The target is cytidylate kinase from Eubacteriales, an enzyme that moves a phosphate group from ATP to CMP. The binder is a minibinder of 72 residues. Every structure and every binding outcome described here comes from computation; none has been measured at the bench.

Target sequence: MQYMKSVAIEREFGSGGRDIGIRIAKEAQIPYYDGQLLIEAAKGYGIEIATLKEFDENKVGSFLYNIAMMAGYNQYENMAKINEIFYGMKETIKNLHAEGPAVFIGRCSTEILKSCEDVVTVFVRCSDKEKRVQRIFDKENVDTMQKARRLMDRKDWGREKYFKFWTKKDWKDEKNYDLVLDTAKFSLEECSEILLKRMNE

Starting binder sequence: VLFNLSFEEAVELLRQIARMFESGELSTDPGDPIYAAIPESIIQLLGFDNDYTDEEWDALKDLADDIFDRFF

In its predicted pose, the starting design lays three helices on a largely helical face of the target that is rich in aromatic and greasy side chains. Binder helix 1 is lightly engaged, with L13 and I17 against the target's F63. Helix 2 runs through the middle: I34 meets M70 and M79, A36 and P39 meet F165, and I43 sits among G158, K161 and Y162. Helix 3 mixes two kinds of contact. Its W57, K61, A64 and F68 gather around the target's W157, while D54 and D65 form salt bridges with basic residues, D54 with R150 and R154, D65 with K161.

Each mutant below is compared with the parent, meaning the best design so far. Changes are carried forward only when a mutant replaces its parent.

**Mutant 1: F3D and W57F**

This mutant changes F3, in the loop before helix 1, to aspartate, and W57, on helix 3, to phenylalanine. It is less likely to bind, by the model, and the parent stays. In the parent, F3 has no lasting contact with the target, while W57 lies against the target's R154 and W157. The model settles on no trustworthy placement for the mutant, so its new contacts cannot be read. Phenylalanine is smaller than tryptophan and may fill the space beside W157 less well, but the two changes are not separated.

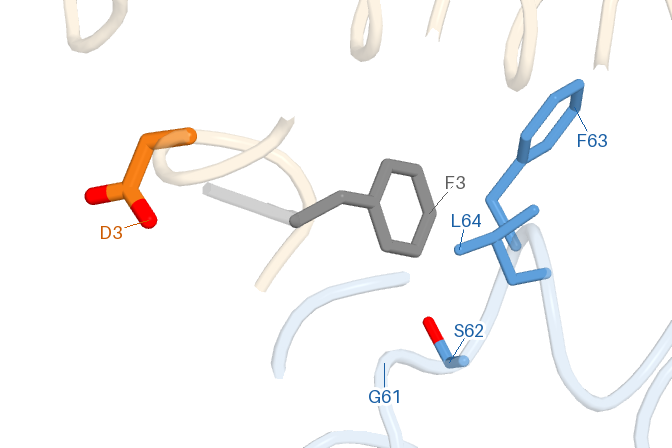
F3D drawn on the parent's pose near target residues G61, S62, F63 and L64, with the old side chain in gray, the new one in orange and the target in blue. The close-ups each come from a single predicted structure, whose polar contacts are dashed; the text follows the consensus of the predictions, so the two can differ.

**Mutant 2: G47S**

The single change here gives G47, near the end of helix 2, a serine side chain. Predicted affinity rises, and the mutant becomes the new parent, carrying S47 forward. The contacts do not say why: both glycine and serine only graze the target's R154, K155, W157 and G158. Because nothing else changes, though, the predicted gain belongs to G47S.

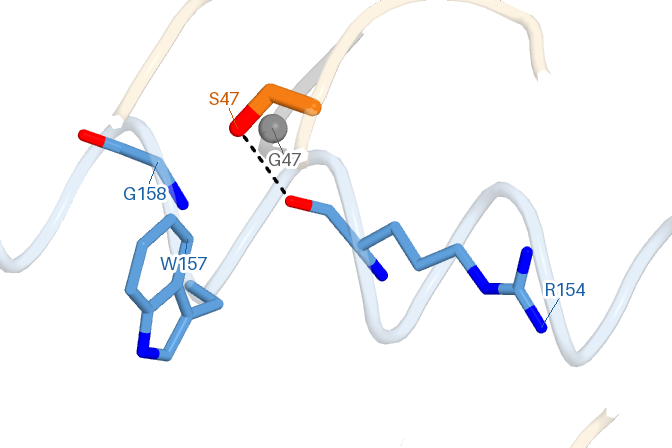
G47S beside target residues R154, W157 and G158.

**Mutant 3: A36S and S41M**

Both changes are on helix 2: A36 becomes serine and S41 becomes methionine. The mutant is a better predicted binder and becomes the parent, so S36 and M41 are kept. A36 touches F165 of the target; S36 reaches F86, F165 and W166. Position 41 trades F63 for I67, where methionine's larger, greasy side chain plausibly suits a greasy neighbor. The whole pose shifts as well, with L5 now meeting A71 while P33 and A37 lose their contacts with A80 and I82. Credit therefore stays with the pair.

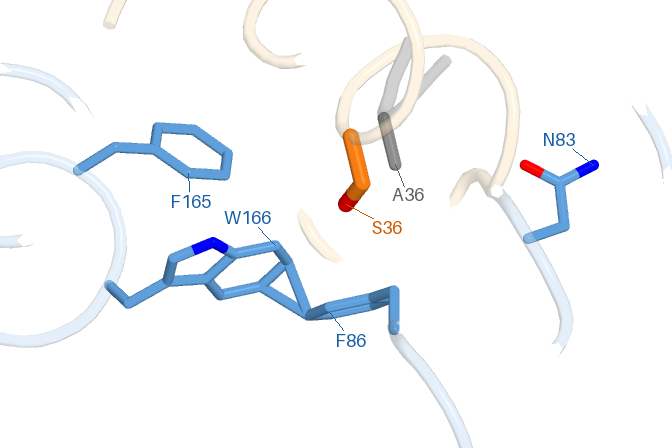
A36S beside target residues N83, F86, F165 and W166.

**Mutant 4: F3V and I34R**

F3 in the first loop becomes valine, and I34, at the start of helix 2, becomes arginine. This is expected to be a weaker binder, and the parent stays. In the shifted pose of the current parent, I34 nestles against the target's F55, V60 and L64. R34 finds no lasting partner, and V3 loses F3's light touch on A71 and Y73. A likely contributor is that a greasy contact is given up and, in this pose, the arginine's charge gains nothing in return.

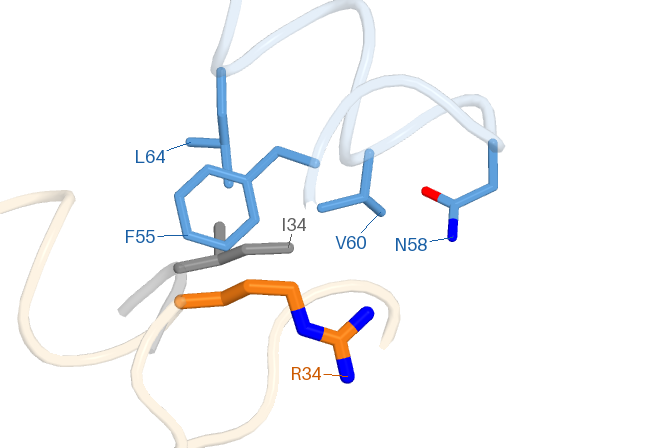
I34R beside target residues F55, N58, V60 and L64.

**Mutant 5: L13F, Q16K and I34R**

Two changes fall on helix 1, L13 to phenylalanine and Q16 to lysine, and I34R appears again on helix 2. The mutant is more likely to bind, by the model, and becomes the parent with all three changes. This time the pose moves so that R34 hydrogen-bonds to the target's Y76 and lies along M79. Arginine, being both long and polar, can plausibly serve both neighbors. F13 has no lasting contact where L13 had I67, and K16 only brushes M70. Elsewhere, S36 gains a hydrogen bond to N83 and P33 returns to A80. I34R has now appeared in both a weaker and a stronger predicted binder, so its value seems to depend on the pose around it.

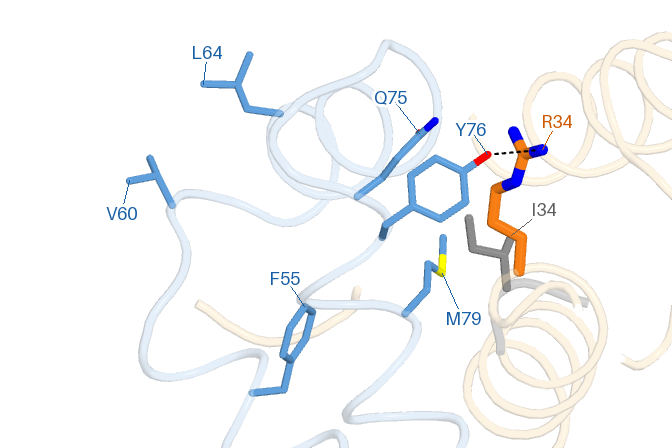
I34R beside target residues F55, V60, L64, Q75, Y76 and M79.

**Mutant 6: F3M, F13E and S47A**

F3 becomes methionine, F13 on helix 1 becomes glutamate, and S47 on helix 2 becomes alanine. Predicted affinity falls, and the parent stays. M3 gains contact with the target's F63, and A47 keeps the same light touches as S47. E13 now lies against F63 and L64, and a charged side chain is a poor match for two greasy ones, which may be part of the cost. The pose also shifts, and M20, A37 and E40 lose their contacts with M70, M79 and I82. Three changes arrive together, so none can be blamed alone.

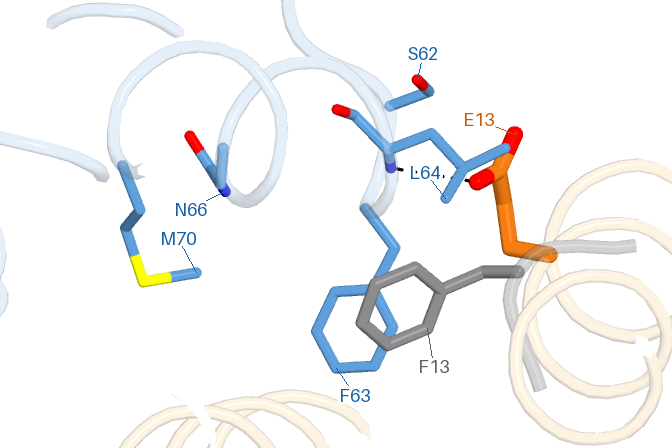
F13E beside target residues S62, F63, L64, N66 and M70.

**Mutant 7: L5H and E9Y**

L5, in the first loop, becomes histidine, and E9, on helix 1, becomes tyrosine. The result is a poorer predicted binder, so the parent is unchanged. Neither position has a lasting contact with the target before or after, and the one recorded difference is a gain, E40 against L52. The contacts leave this outcome unexplained.

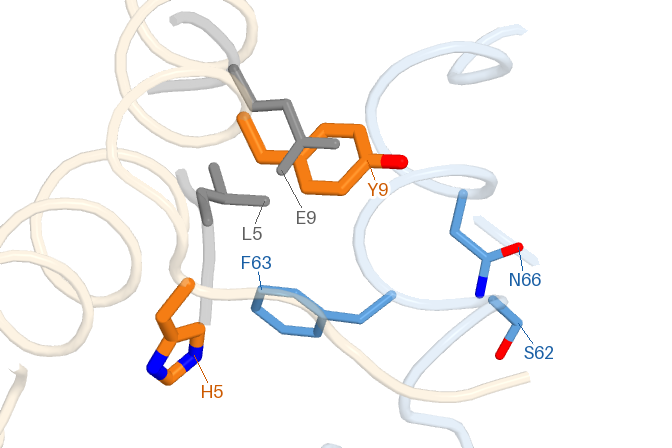
L5H and E9Y near target residues S62, F63 and N66.

**Mutant 8: Y35L and Y52F**

Y35 on helix 2 becomes leucine, and Y52, in the loop before helix 3, becomes phenylalanine. By the model, the mutant is less likely to bind, and the parent stays. Y35 lies against the target's F165, which L35 merely grazes; losing an aromatic partner for F165 may matter. Y52 holds R154 through its backbone, and F52 keeps that hydrogen bond. The contacts thus point toward position 35, without proving it.

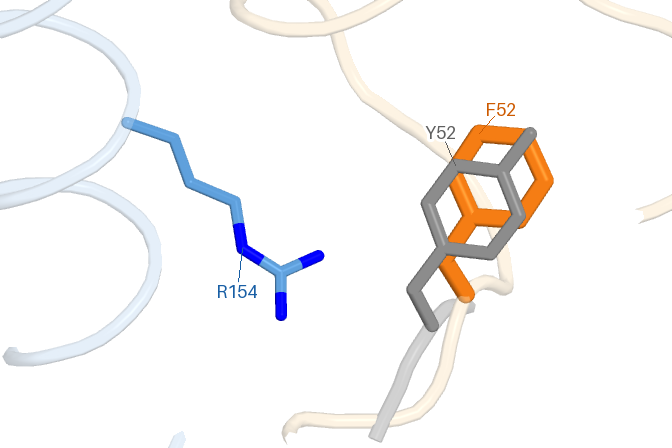
Y52F beside target residue R154.

**Mutant 9: M20D and E40M**

M20, near the end of helix 1, becomes aspartate, while E40, in the middle of helix 2, becomes methionine. The mutant is expected to be a stronger binder and becomes the parent, carrying D20 and M40. E40 touches only I82 of the target; M40 meets Y65, I82, Y162, F165 and W166. An uncharged, greasy side chain plausibly fits this mostly aromatic setting better than a charged one. D20 gives up M70 but hydrogen-bonds to Y73, and in the shifted pose F13, K16 and I17 reach Y73 too. The two changes share the credit.

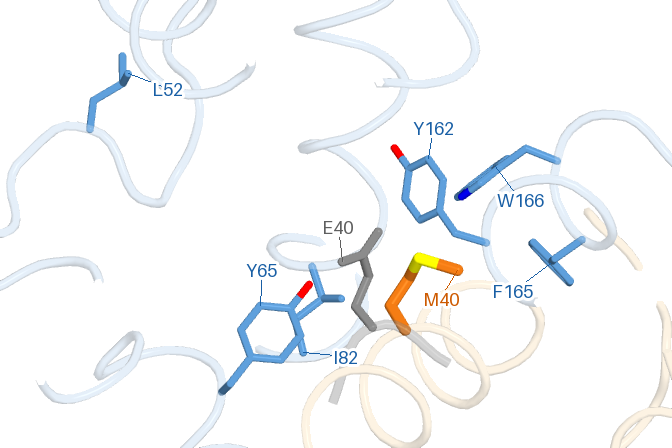
E40M beside target residues L52, Y65, I82, Y162, F165 and W166.

**Mutant 10: M40D, L46K and F48M**

M40 and L46 on helix 2 become aspartate and lysine, and F48, in the loop that follows, becomes methionine. Predicted affinity falls sharply, and the parent stays. In the parent, M40 sits in its aromatic surroundings, L46 lies against the target's W157, and F48 touches N58. The model finds no dependable placement for the mutant, so there are no new contacts to compare. Putting charges at two greasy contact points is a plausible cause, though the three changes are not separated.

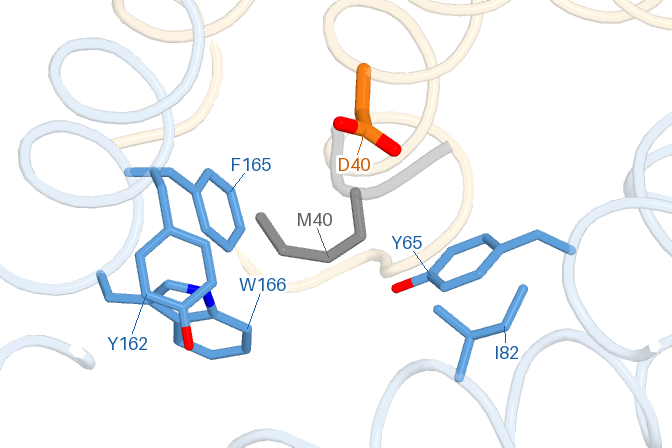
M40D drawn on the parent's pose beside target residues Y65, I82, Y162, F165 and W166.

**Mutant 11: D32V and Q44N**

D32, in the loop before helix 2, becomes valine, and Q44, on helix 2, becomes asparagine. This is a poorer predicted binder, and the parent stays. D32 grazes the target's Y76, a touch V32 loses. Q44 lies against Y65, whereas N44 turns up against L52; asparagine is the shorter side chain, which may be why Y65 is lost. R34 also loses its hydrogen bond to N74. The share of each change is unknown.

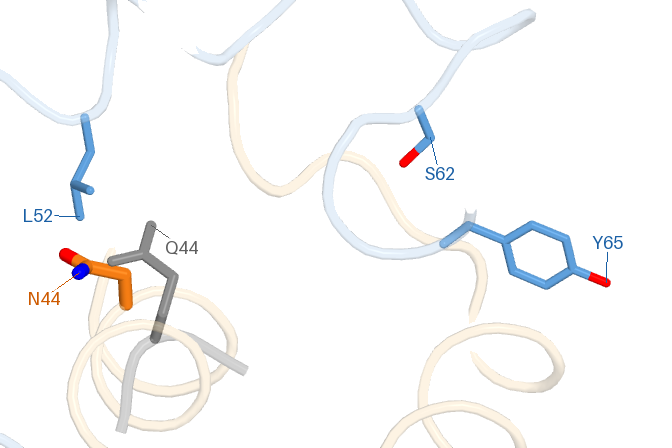
Q44N beside target residues L52, S62 and Y65.

**Mutant 12: R34K, A37W and D49Q**

On helix 2, R34 becomes lysine and A37 becomes tryptophan; in the next loop, D49 becomes glutamine. The mutant is less likely to bind, by the model, and is set aside. In the parent, R34 hydrogen-bonds to the target's N74 and Y76 and lies against Y73, Y76 and M79. K34 only grazes Y73, so keeping the positive charge does not by itself keep arginine's contacts. W37 gains I67 and Y73 but loses I82, and position 49 has only light touches either way. With three changes and a shifted pose, the cause stays open.

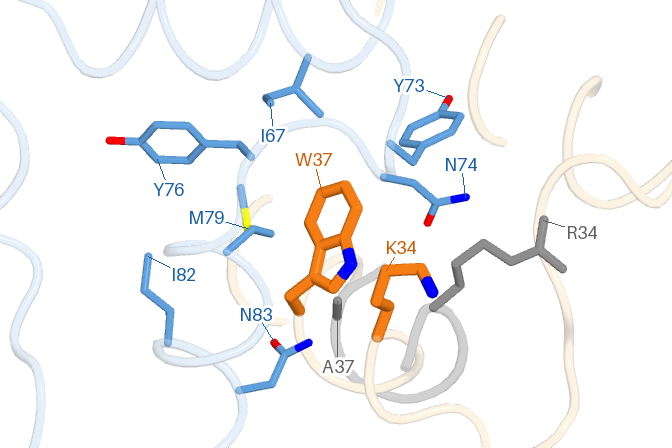
R34K and A37W beside target residues I67, Y73, N74, Y76, M79, I82 and N83.

**Mutant 13: I43T and F48T**

I43 on helix 2 and F48 in the following loop both become threonine. The mutant is expected to be a much weaker binder, and the parent stays. I43 lies snugly against the target's G158, K161 and Y162; T43 only skims that patch. F48's contact with N58 gives way to a light touch on K155. Threonine is smaller and more polar than either original, so it probably offers less greasy surface, but this mutant cannot say which position matters more.

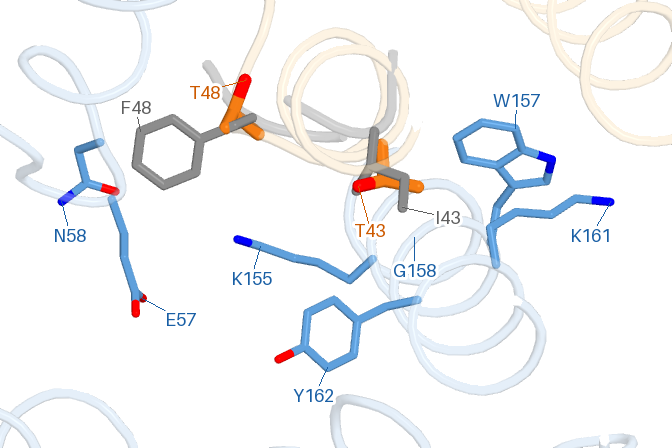
I43T and F48T beside target residues E57, N58, K155, W157, G158, K161 and Y162.

**Mutant 14: S36R and F68G**

S36 on helix 2 becomes arginine, and F68 on helix 3 becomes glycine. Predicted affinity drops by a large margin, leaving the parent in place. R36 is not short of contacts: it keeps N83, F165 and W166 as neighbors and hydrogen-bonds to Y87, though S36's hydrogen bond to N83 is gone. F68, by contrast, lies against the target's W157 and K161, and glycine, with no side chain, cannot replace it. That loss is a plausible cause, but S36R may contribute. S47 also loses its hydrogen bonds to the backbone of R154 and G158.

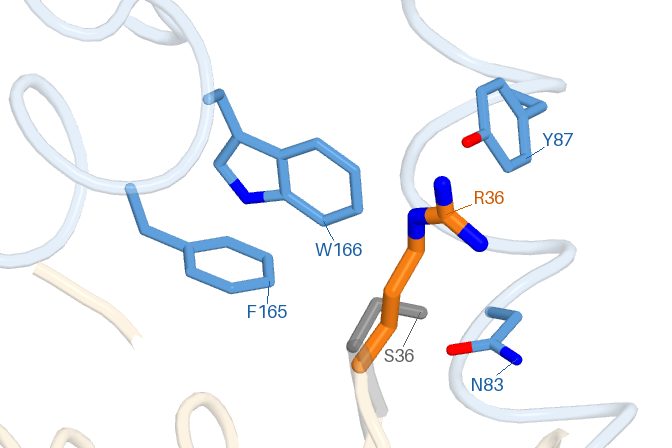
S36R beside target residues N83, Y87, F165 and W166.

**Mutant 15: L45A**

One change is made: L45 on helix 2 becomes alanine. The mutant is a poorer predicted binder, and the parent stays. L45 lies against the target's M69, while A45 only brushes L64. The smaller side chain probably leaves a greasy contact unfilled. The pose shifts and several contacts with Y73 disappear, but as the only change, L45A is answerable for the whole predicted loss.

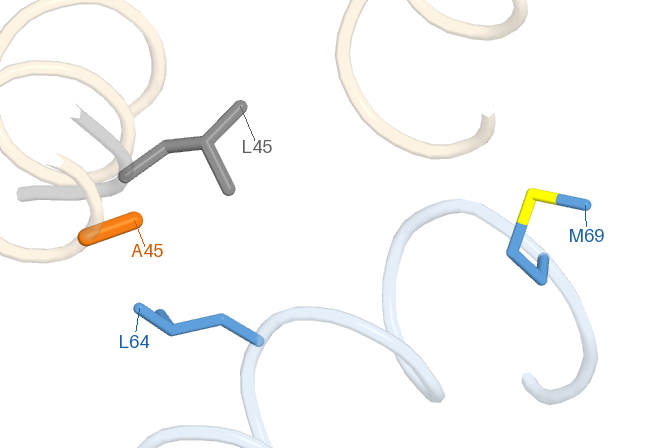
L45A beside target residues L64 and M69.

**Mutant 16: I38Q and T53V**

I38 on helix 2 becomes glutamine, and T53, in the loop before helix 3, becomes valine. By the model, this mutant is far less likely to bind, and the parent stays. I38 rests against the target's Y73, and Q38 has no lasting contact; a polar side chain may be a poor substitute there. T53 loses only a light touch on R154. Even a new salt bridge from D58 to R150 does not offset the predicted loss, whose division between the two changes is unknown.

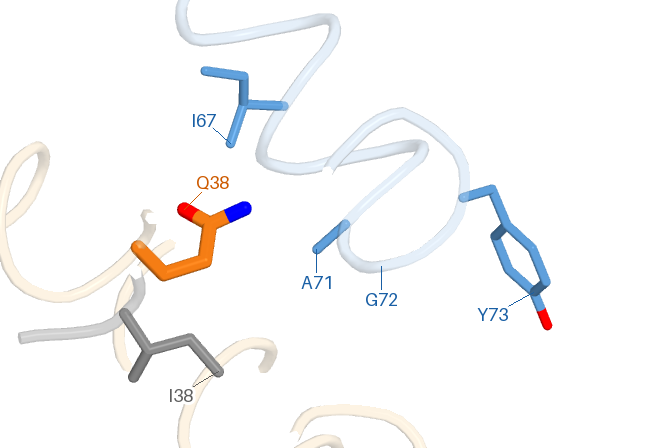
I38Q beside target residues I67, A71, G72 and Y73.

**Mutant 17: F48G**

F48, in the loop after helix 2, becomes glycine, alone this time. Predicted affinity is essentially unchanged, and the parent is kept. F48's contact with N58 shrinks to a graze on K155, so that contact seems to be worth little. F13, K16 and I17 also lose Y73 in the shifted pose, yet the prediction holds. Losing those contacts therefore need not weaken a design, a caution for reading the earlier mutants in which they vanish.

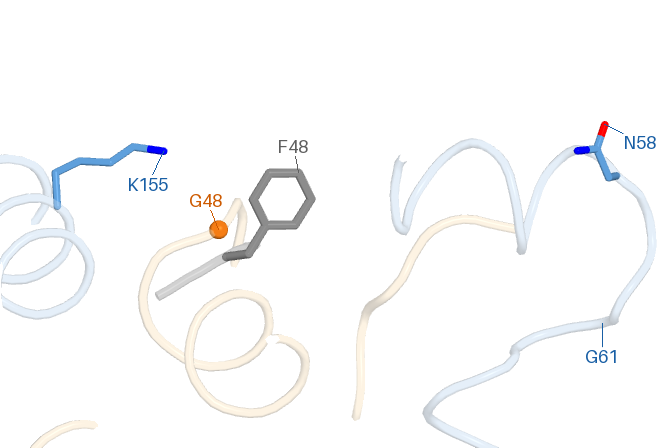
F48G beside target residues N58, G61 and K155.

**Mutant 18: V1A**

The first residue, V1, becomes alanine. The model rates the mutant about level with the parent, which is retained. Neither side chain has a lasting contact with the target, so a trim here plausibly costs nothing.

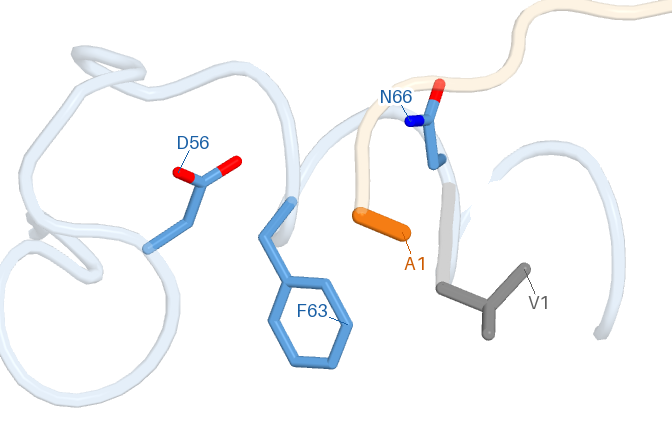
V1A near target residues D56, F63 and N66.

**The final design**

The best design is the parent that came from mutant 9. It carries L13F, Q16K, M20D, I34R, A36S, E40M, S41M and G47S, and it is a far better predicted binder than the starting design.

Final binder sequence: VLFNLSFEEAVEFLRKIARDFESGELSTDPGDPRYSAIPMMIIQLLSFDNDYTDEEWDALKDLADDIFDRFF

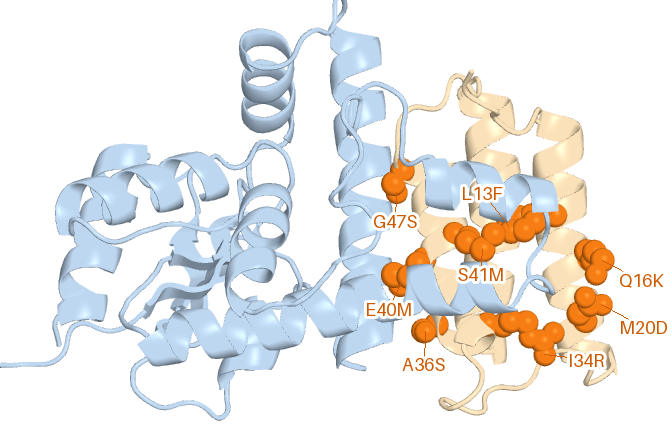
The whole final complex, with the target in pale blue, the binder in pale orange and the side chains that differ from the start as orange spheres.

**What this target wants from a binder**

The predictions favor a greasy middle for helix 2. Leucine at 45 has the clearest support, since L45A was tried alone. Isoleucine at 38 and 43 and methionine at 40 fit the same pattern, though each was tested alongside other changes. For position 43 the case is a little firmer, because F48G alone costs nothing. Tyrosine at 35 appears to suit F165.

Polar side chains seem to help around this core. Serine at 47 is supported by a single change, and in the final pose it hydrogen-bonds to the backbone of the target's R154 and G158. Arginine at 34 looks useful when the pose brings it to N74 and Y76, but it fared poorly in another setting. Serine at 36 and aspartate at 20 arrived in improved pairs, so their own shares are unknown.

On helix 3, W57 and F68 offer aromatic surface to W157, and changes that included either one did worse. D54 and D65 pair with the target's basic residues; they were never varied, so keeping them is sensible rather than proven.

What to avoid, as far as the predictions go, is placing charge or extra polarity among the greasy contacts of helix 2, or trimming the side chains that fill them. The first residue and position 48 look more forgiving, at least toward alanine and glycine respectively.